Student: The target is the ZntR_2 protein from Alphaproteobacteria, possibly a single domain of it: MTERLDFKQMCARFDVTPRTLRHYEYIELLRPEREGRARFYGPREIARMTLILRGRKFGFSLEEIRQWLELYDADPEGRTQMETWVRLADRQLAELDERRRHLDEAIAELRALRDDVASNLTK

The starting minibinder is: SQWNIMDINLFHRIYKLAKKGLEEGINLEKEMEALAKQMSPEAQELYKEFAKYVKEKPGLTEKELEDRHYEILIKYMKLMDQ

The two are predicted to dock like this:
């Protein structure tokens, strides 16, 4: 049996707002089947949504995610898709490494300030 | 997350071979197996489910093949997220 979700089930399954799901349809990240007024999401759209949300978790923009997903559909040998993914990942890793470095610096500074105050409490 | 982008790429390439085989009426099983051997053990188990379905489904349509491919991909992503 092939799984199909309607609009409300899709929002519930992925814990997203109706506004978000409509936006993904509007920008063509998702193309549900239409039966009258109803929208239905089959395995392809369910898989695409899973990949979209994972890309968002890593901090990729919707446009970066669209670029990768379009290559998934169009690239018969997958090489361009893999090359694109590596470029996007390298850029995002550099951004995440920079944020980690700044966070580490802030933690070290706060710890030093905290320790200084604590040492004065023992006097 | 635990899933491997190479496994997802290999599932995609295997699906493309299965689709070509269906469209052209040719047997591409050896080519599919060669790609599957490059997968993680977890993905290889799911490839076996996909391959069995393709081999045993009488009158397999392109729509059924596509749906099964994405069902397998969903199973892979759920498995590796645990």
């Amino acid at each position: 049996m092939t799984e199909r979700l309607d609009f409300k089930q899709m929002c519930a399954r992925f814990d997203v707002t109706p506004r978000t799901l409509r936006h993904y349809e509007y920008i063509e990240l998702l193309r549900p089947e239409r039966e009258g007024r109803a929208r239905f999401y089959g395995p392809r759209e369910i898989a695409r949504m899973t990949l979209i949300l994972r890309g968002r978790k890593f901090g990729f923009s919707l446009e970066e995610i669209r670029q990768w997903l379009e290559l998934y559909d169009a690239d018969p040998e997958g090489r361009t898709q893999m090359e694109t993914w590596v470029r996007l990942a390298d850029r995002q890793l550099a951004e995440l490494d920079e944020r980690r470095r700044h966070l580490d610096e802030a933690i070290a500074e706060l710890r030093a300030l905290r320790d200084d105050v604590a040492s004065n409490l023992t006097k | 997350s635990q899933w491997n982008i190479m496994d997802i790429n290999l599932f995609h390439r295997i699906y493309k071979l299965a689709k070509k085989g269906l469209e052209e009426g040719i047997n591409l099983e050896k080519e599919m197996e060669a790609l599957a051997k490059q997968m993680s053990p977890e993905a290889q188990e799911l490839y076996k489910e996909f391959a069995k379905y393709v081999k045993e489904k009488p009158g397999l349509t392109e729509k059924e093949l596509e749906d099964r491919h994405y069902e397998i991909l969903i199973k892979y992503m759920k498995l590796m997220d645990q």

Tutor: All structures and effects on binding here are computed predictions, not measurements.

Student: The first trial is K16R in the binder. What happens?

Tutor: Predicted affinity is essentially unchanged. K16, in the binder's first helix, hydrogen bonds to the backbone of target D73. Arginine bonds to the backbone of neighbouring Y72 instead, as does the binder's I8. Either long, basic side chain seems able to reach this stretch. The starting design remains the parent sequence, the best so far and the basis for the next mutation.

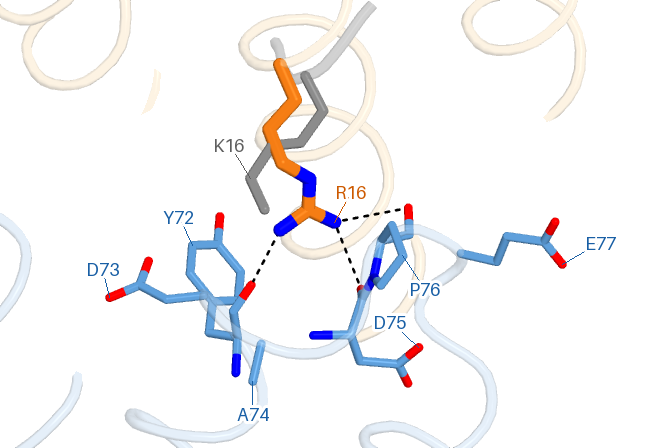
K16R near target Y72 to E77, with the old side chain gray, the new one orange and target residues blue. Throughout, dashed lines are the polar contacts of just the one model drawn; the text counts only contacts that most of the models share.

Student: What about I8V, in the same helix?

Tutor: The score is about level, so I8 stays. Isoleucine only grazes target L51, W68 and Y72, while the smaller valine rests against Y72. Trimming such a lightly engaged side chain apparently costs little.

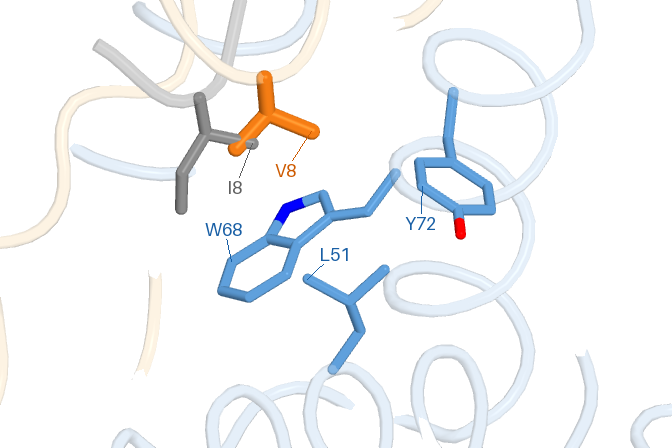
I8V with target L51, W68 and Y72.

Student: And Y70T?

Tutor: The modelled interaction gets much weaker, and the mutation is dropped. Y70, in the binder's fourth helix, lies against target P43, R44, A47 and Y72. With threonine, no reliable bound arrangement emerges. A short side chain probably cannot cover the surface that the tyrosine spans.

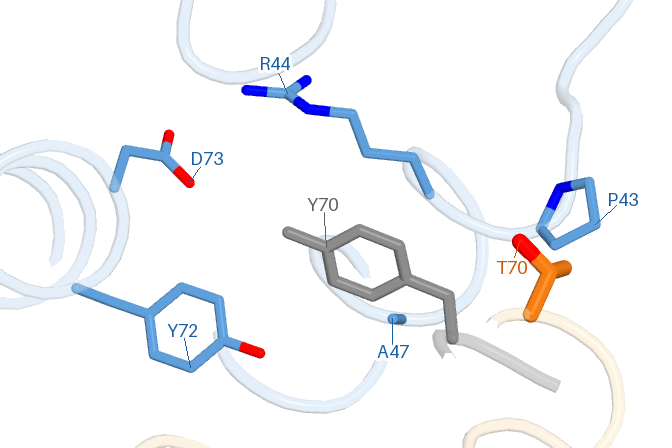
Y70T with target P43, R44, A47, Y72 and D73.

Student: How does R13E in the binder fare?

Tutor: Predicted affinity decreases, so arginine is kept. In the first helix, it lies along target E77 and hydrogen bonds to that residue's backbone. Glutamate cannot donate such a bond and merely brushes G78. Binder I5 also loses its contact with target M82, and K16 its bond to D73. The arginine may help hold this helix against the target's loop.

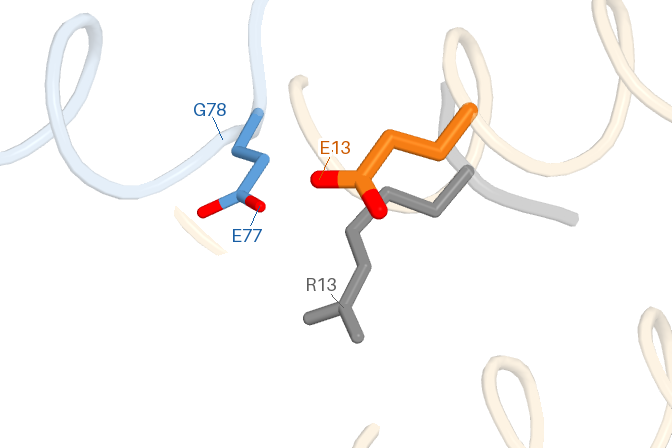
Binder R13E with target E77 and G78.

Student: What does Q38E do?

Tutor: It is superior by the score and becomes part of the parent sequence. Position 38 is in the binder's second helix, and neither glutamine nor glutamate has a lasting contact with the target, so the contacts do not explain the gain.

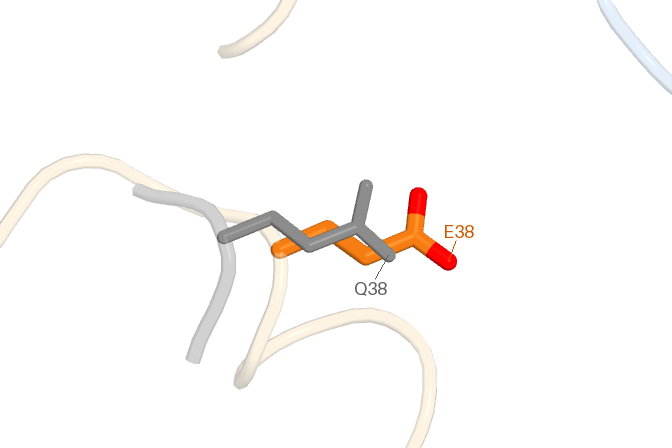
Q38E, with no target residue near enough to be drawn.

Student: With E38 in place, how about I8M?

Tutor: The modelled interaction holds about steady, and I8 stays again. In this parent sequence isoleucine touches target Y72, and the longer methionine reaches L51 as well. Binder H12 gains contact with target D73, but binder R13 loses its bond to the E77 backbone. Position 8 seems to accept several hydrophobic shapes.

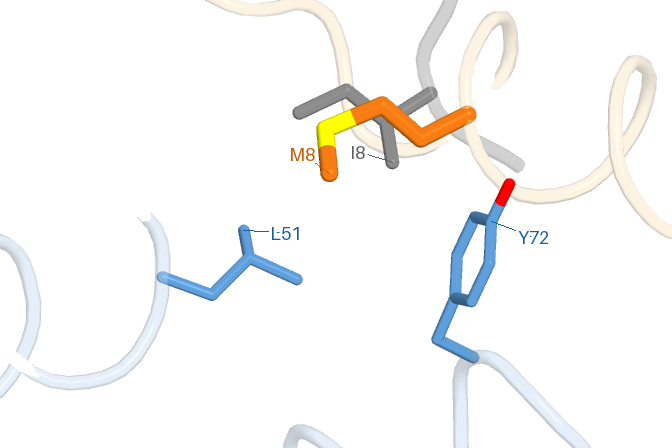
I8M with target L51 and Y72.

Student: What comes of I74Q?

Tutor: This mutation is inferior by the score and is set aside. I74, in the fourth helix, sits on a nonpolar patch formed by target P43, I46 and A47. Glutamine trades that for a hydrogen bond to T50, while binder H12 picks up contact with D73. A polar group already bonds well with water, so the new bond probably fails to repay the lost hydrophobic packing.

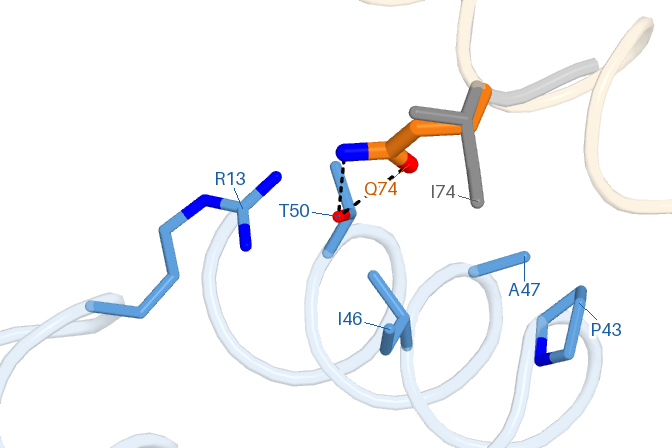
I74Q with the target's R13, P43, I46, A47 and T50.

Student: What is the result of R13K in the binder?

Tutor: Predicted affinity decreases sharply, so the parent sequence stands. Here the arginine rests on target P76 and E77 and bonds to the backbone of both, whereas the lysine variant has no dependable placement on the target. Positive charge alone appears insufficient. Arginine's reach and its broad, hydrogen-bonding guanidinium group may be what counts.

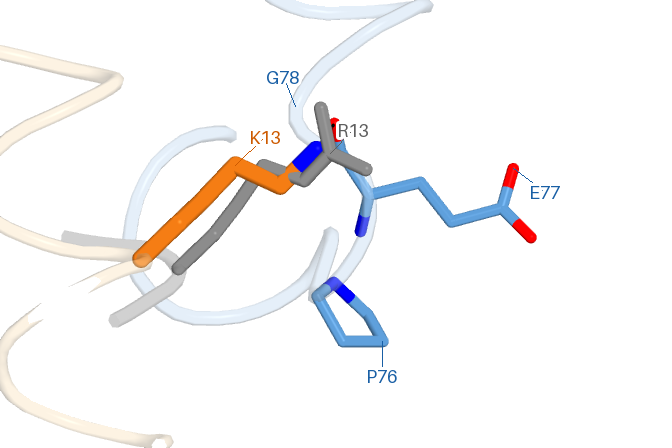
Binder R13K with target P76, E77 and G78.

Student: And Y70Q?

Tutor: By the score it is far inferior, and tyrosine remains. The ring covers target P43, R44 and A47, and with glutamine the complex cannot be modelled with confidence. Glutamine is longer than threonine and can hydrogen bond, but presumably cannot replace a broad, rigid side chain either.

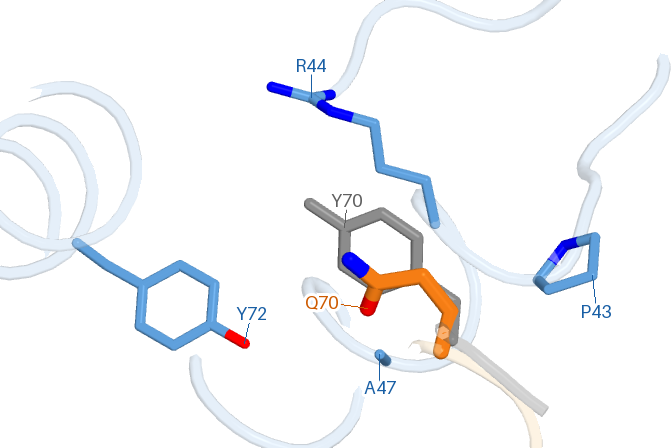
Y70Q with target P43, R44, A47 and Y72.

Student: The next trial combines I5D, H12G and D81L. How does it go?

Tutor: The modelled interaction gets stronger, and all three enter the parent sequence. In the first helix, I5 leans on target W85, and aspartate keeps that contact while adding a hydrogen bond, presumably to the indole NH. H12 bonds to the backbone of target Y72 and presses against that residue, which glycine hardly reaches. In the fourth helix, D81 has a salt bridge to target R54, while leucine makes no consistent contact.

Elsewhere, binder I8 now meets W68, N9 bonds to the G78 backbone, and binder R13 touches G78. The first helix may be settling into a better fit, but no single mutation can be given the credit.

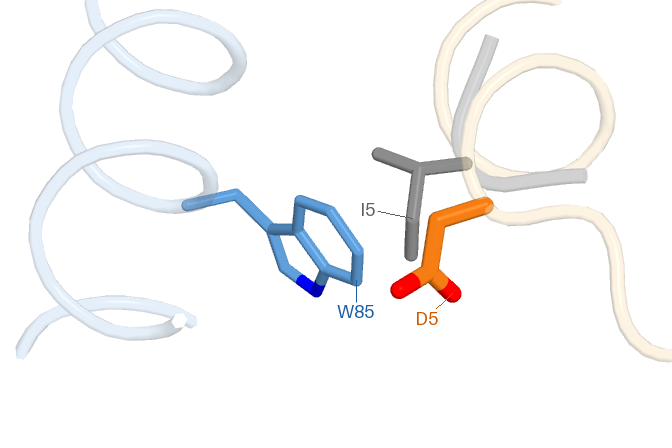
I5D with target W85.

Student: What about D5I, G12F and D67N together?

Tutor: Predicted affinity decreases greatly, and none is adopted. Isoleucine at 5 gives up the hydrogen bond to target W85 but touches W68, M82 and W85. Phenylalanine at 12 rests on Y72. In the fourth helix, N67 contacts T2 and P43, just as D67 does. Meanwhile binder I8 loses W68, binder R13 loses G78, and H69 loses its bond to Y72. This trial alone cannot assign the blame.

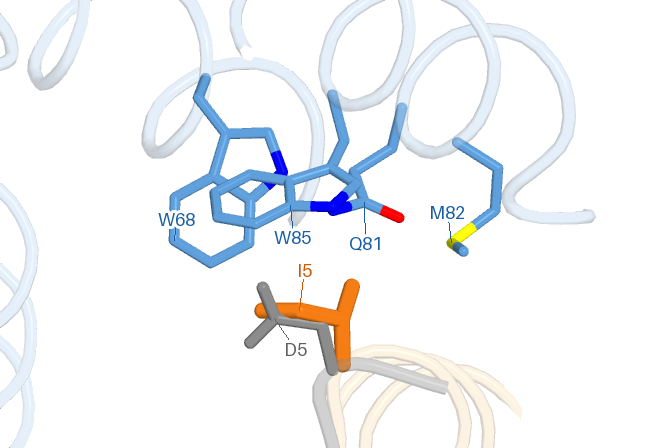
D5I with target W68, Q81, M82 and W85.

Student: And G12F by itself?

Tutor: Again the modelled interaction is much weaker, so glycine stays. The ring adds contact with target Y72, but I8 again leaves W68 and binder R13 leaves G78, and K16 loses a bond to the D75 backbone. A bulky group here may prop the first helix away from the target. G12F is enough for a large loss, which leaves the effects of D5I and D67N unresolved.

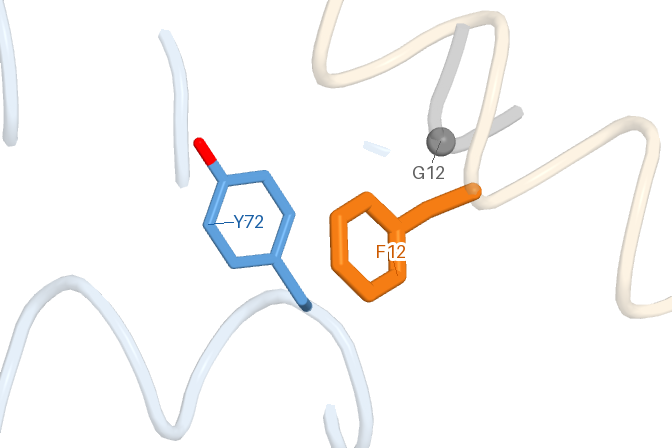
G12F with target Y72.

Student: How does Y70F do?

Tutor: It is far inferior by the score and is not kept. Tyrosine contacts target P43, R44, A47 and Y72, yet removing only its hydroxyl leaves no trustworthy model of the complex. Alongside threonine and glutamine, this suggests that both ring and hydroxyl matter. The contacts show no hydrogen bond for that hydroxyl, so its role is unexplained.

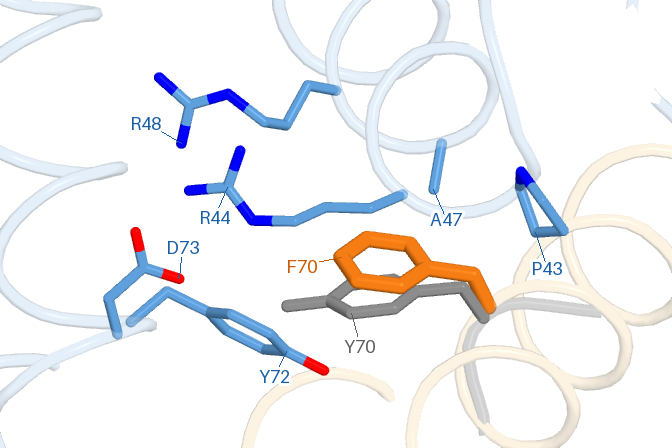
Y70F overlaid on the parent sequence's pose, with target P43, R44, A47, R48, Y72 and D73.

Student: What happens with R13V in the binder?

Tutor: Predicted affinity decreases, and arginine stays. Valine still touches target E77, but loses the backbone hydrogen bond and the contact with G78. All three replacements fit the idea that this loop favors arginine's particular shape and bonding, though the contacts do not reveal why lysine fares worst.

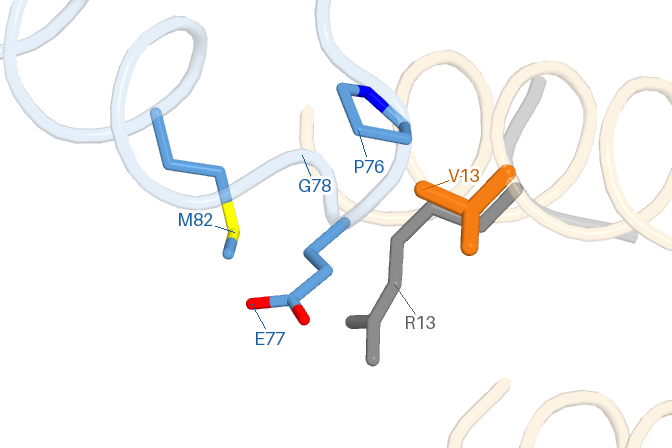
Binder R13V with target P76, E77, G78 and M82.

Student: And H69F?

Tutor: The modelled interaction weakens drastically, so histidine is retained. H69, in the fourth helix, hydrogen bonds to target Y72, and the phenylalanine variant finds no convincing binding position. Its ring is larger and has no nitrogen to make that bond, and either difference could be responsible.

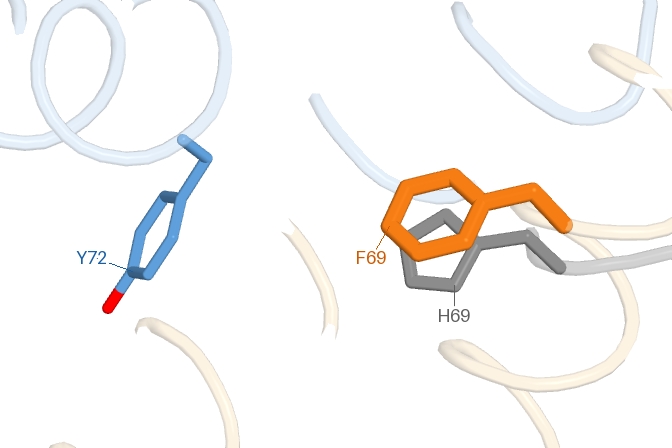
H69F with target Y72.

Student: What does K78E do?

Tutor: Predicted affinity increases, and the mutation is carried forward. K78, in the fourth helix, places a positive charge near the target's own R13. Glutamate forms a salt bridge with that arginine, so turning repulsion into attraction is the likely reason.

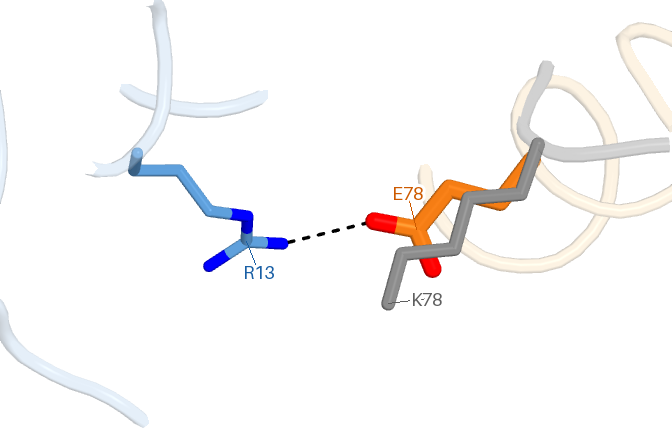
K78E with the target's R13.

Student: Which design is best overall?

Tutor: The one carrying I5D, H12G, Q38E, K78E and D81L. It is far superior to the start by the score, and its interface is predicted with confidence: SQWNDMDINLFGRIYKLAKKGLEEGINLEKEMEALAKEMSPEAQELYKEFAKYVKEKPGLTEKELEDRHYEILIKYMELMLQ

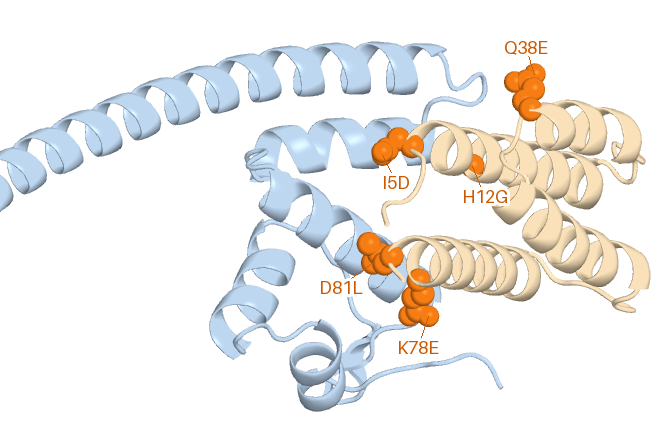
The final complex, with the target pale blue, the binder pale orange and side chains that differ from the start as orange spheres.

Student: So what does this target want from a binder?

Tutor: The predictions favor an interface carried by the first and fourth helices. On the fourth, they favor tyrosine at 70 over target P43, R44, A47 and Y72, histidine at 69 bonding to Y72, a hydrophobic side chain at 74 on P43, I46 and A47, and an acid at 78 facing the target's R13. Binder W3 and M77 also cover target T50 and L51, though neither is varied.

On the first helix, they favor arginine at 13 against the E77 loop. Position 8 tolerates isoleucine, valine or methionine, and 16 takes lysine or arginine, at least in the earlier designs. In the final model, D5 hydrogen bonds to target W85 and forms a salt bridge with R54, but D5, G12 and L81 are supported mainly as a set. E38 is favored without any evident contact.

The changes to avoid, by these predictions, are phenylalanine at 12 or 69, polar glutamine at 74, a positive charge at 78, and replacing the binder's Y70 or R13, even with a close chemical relative.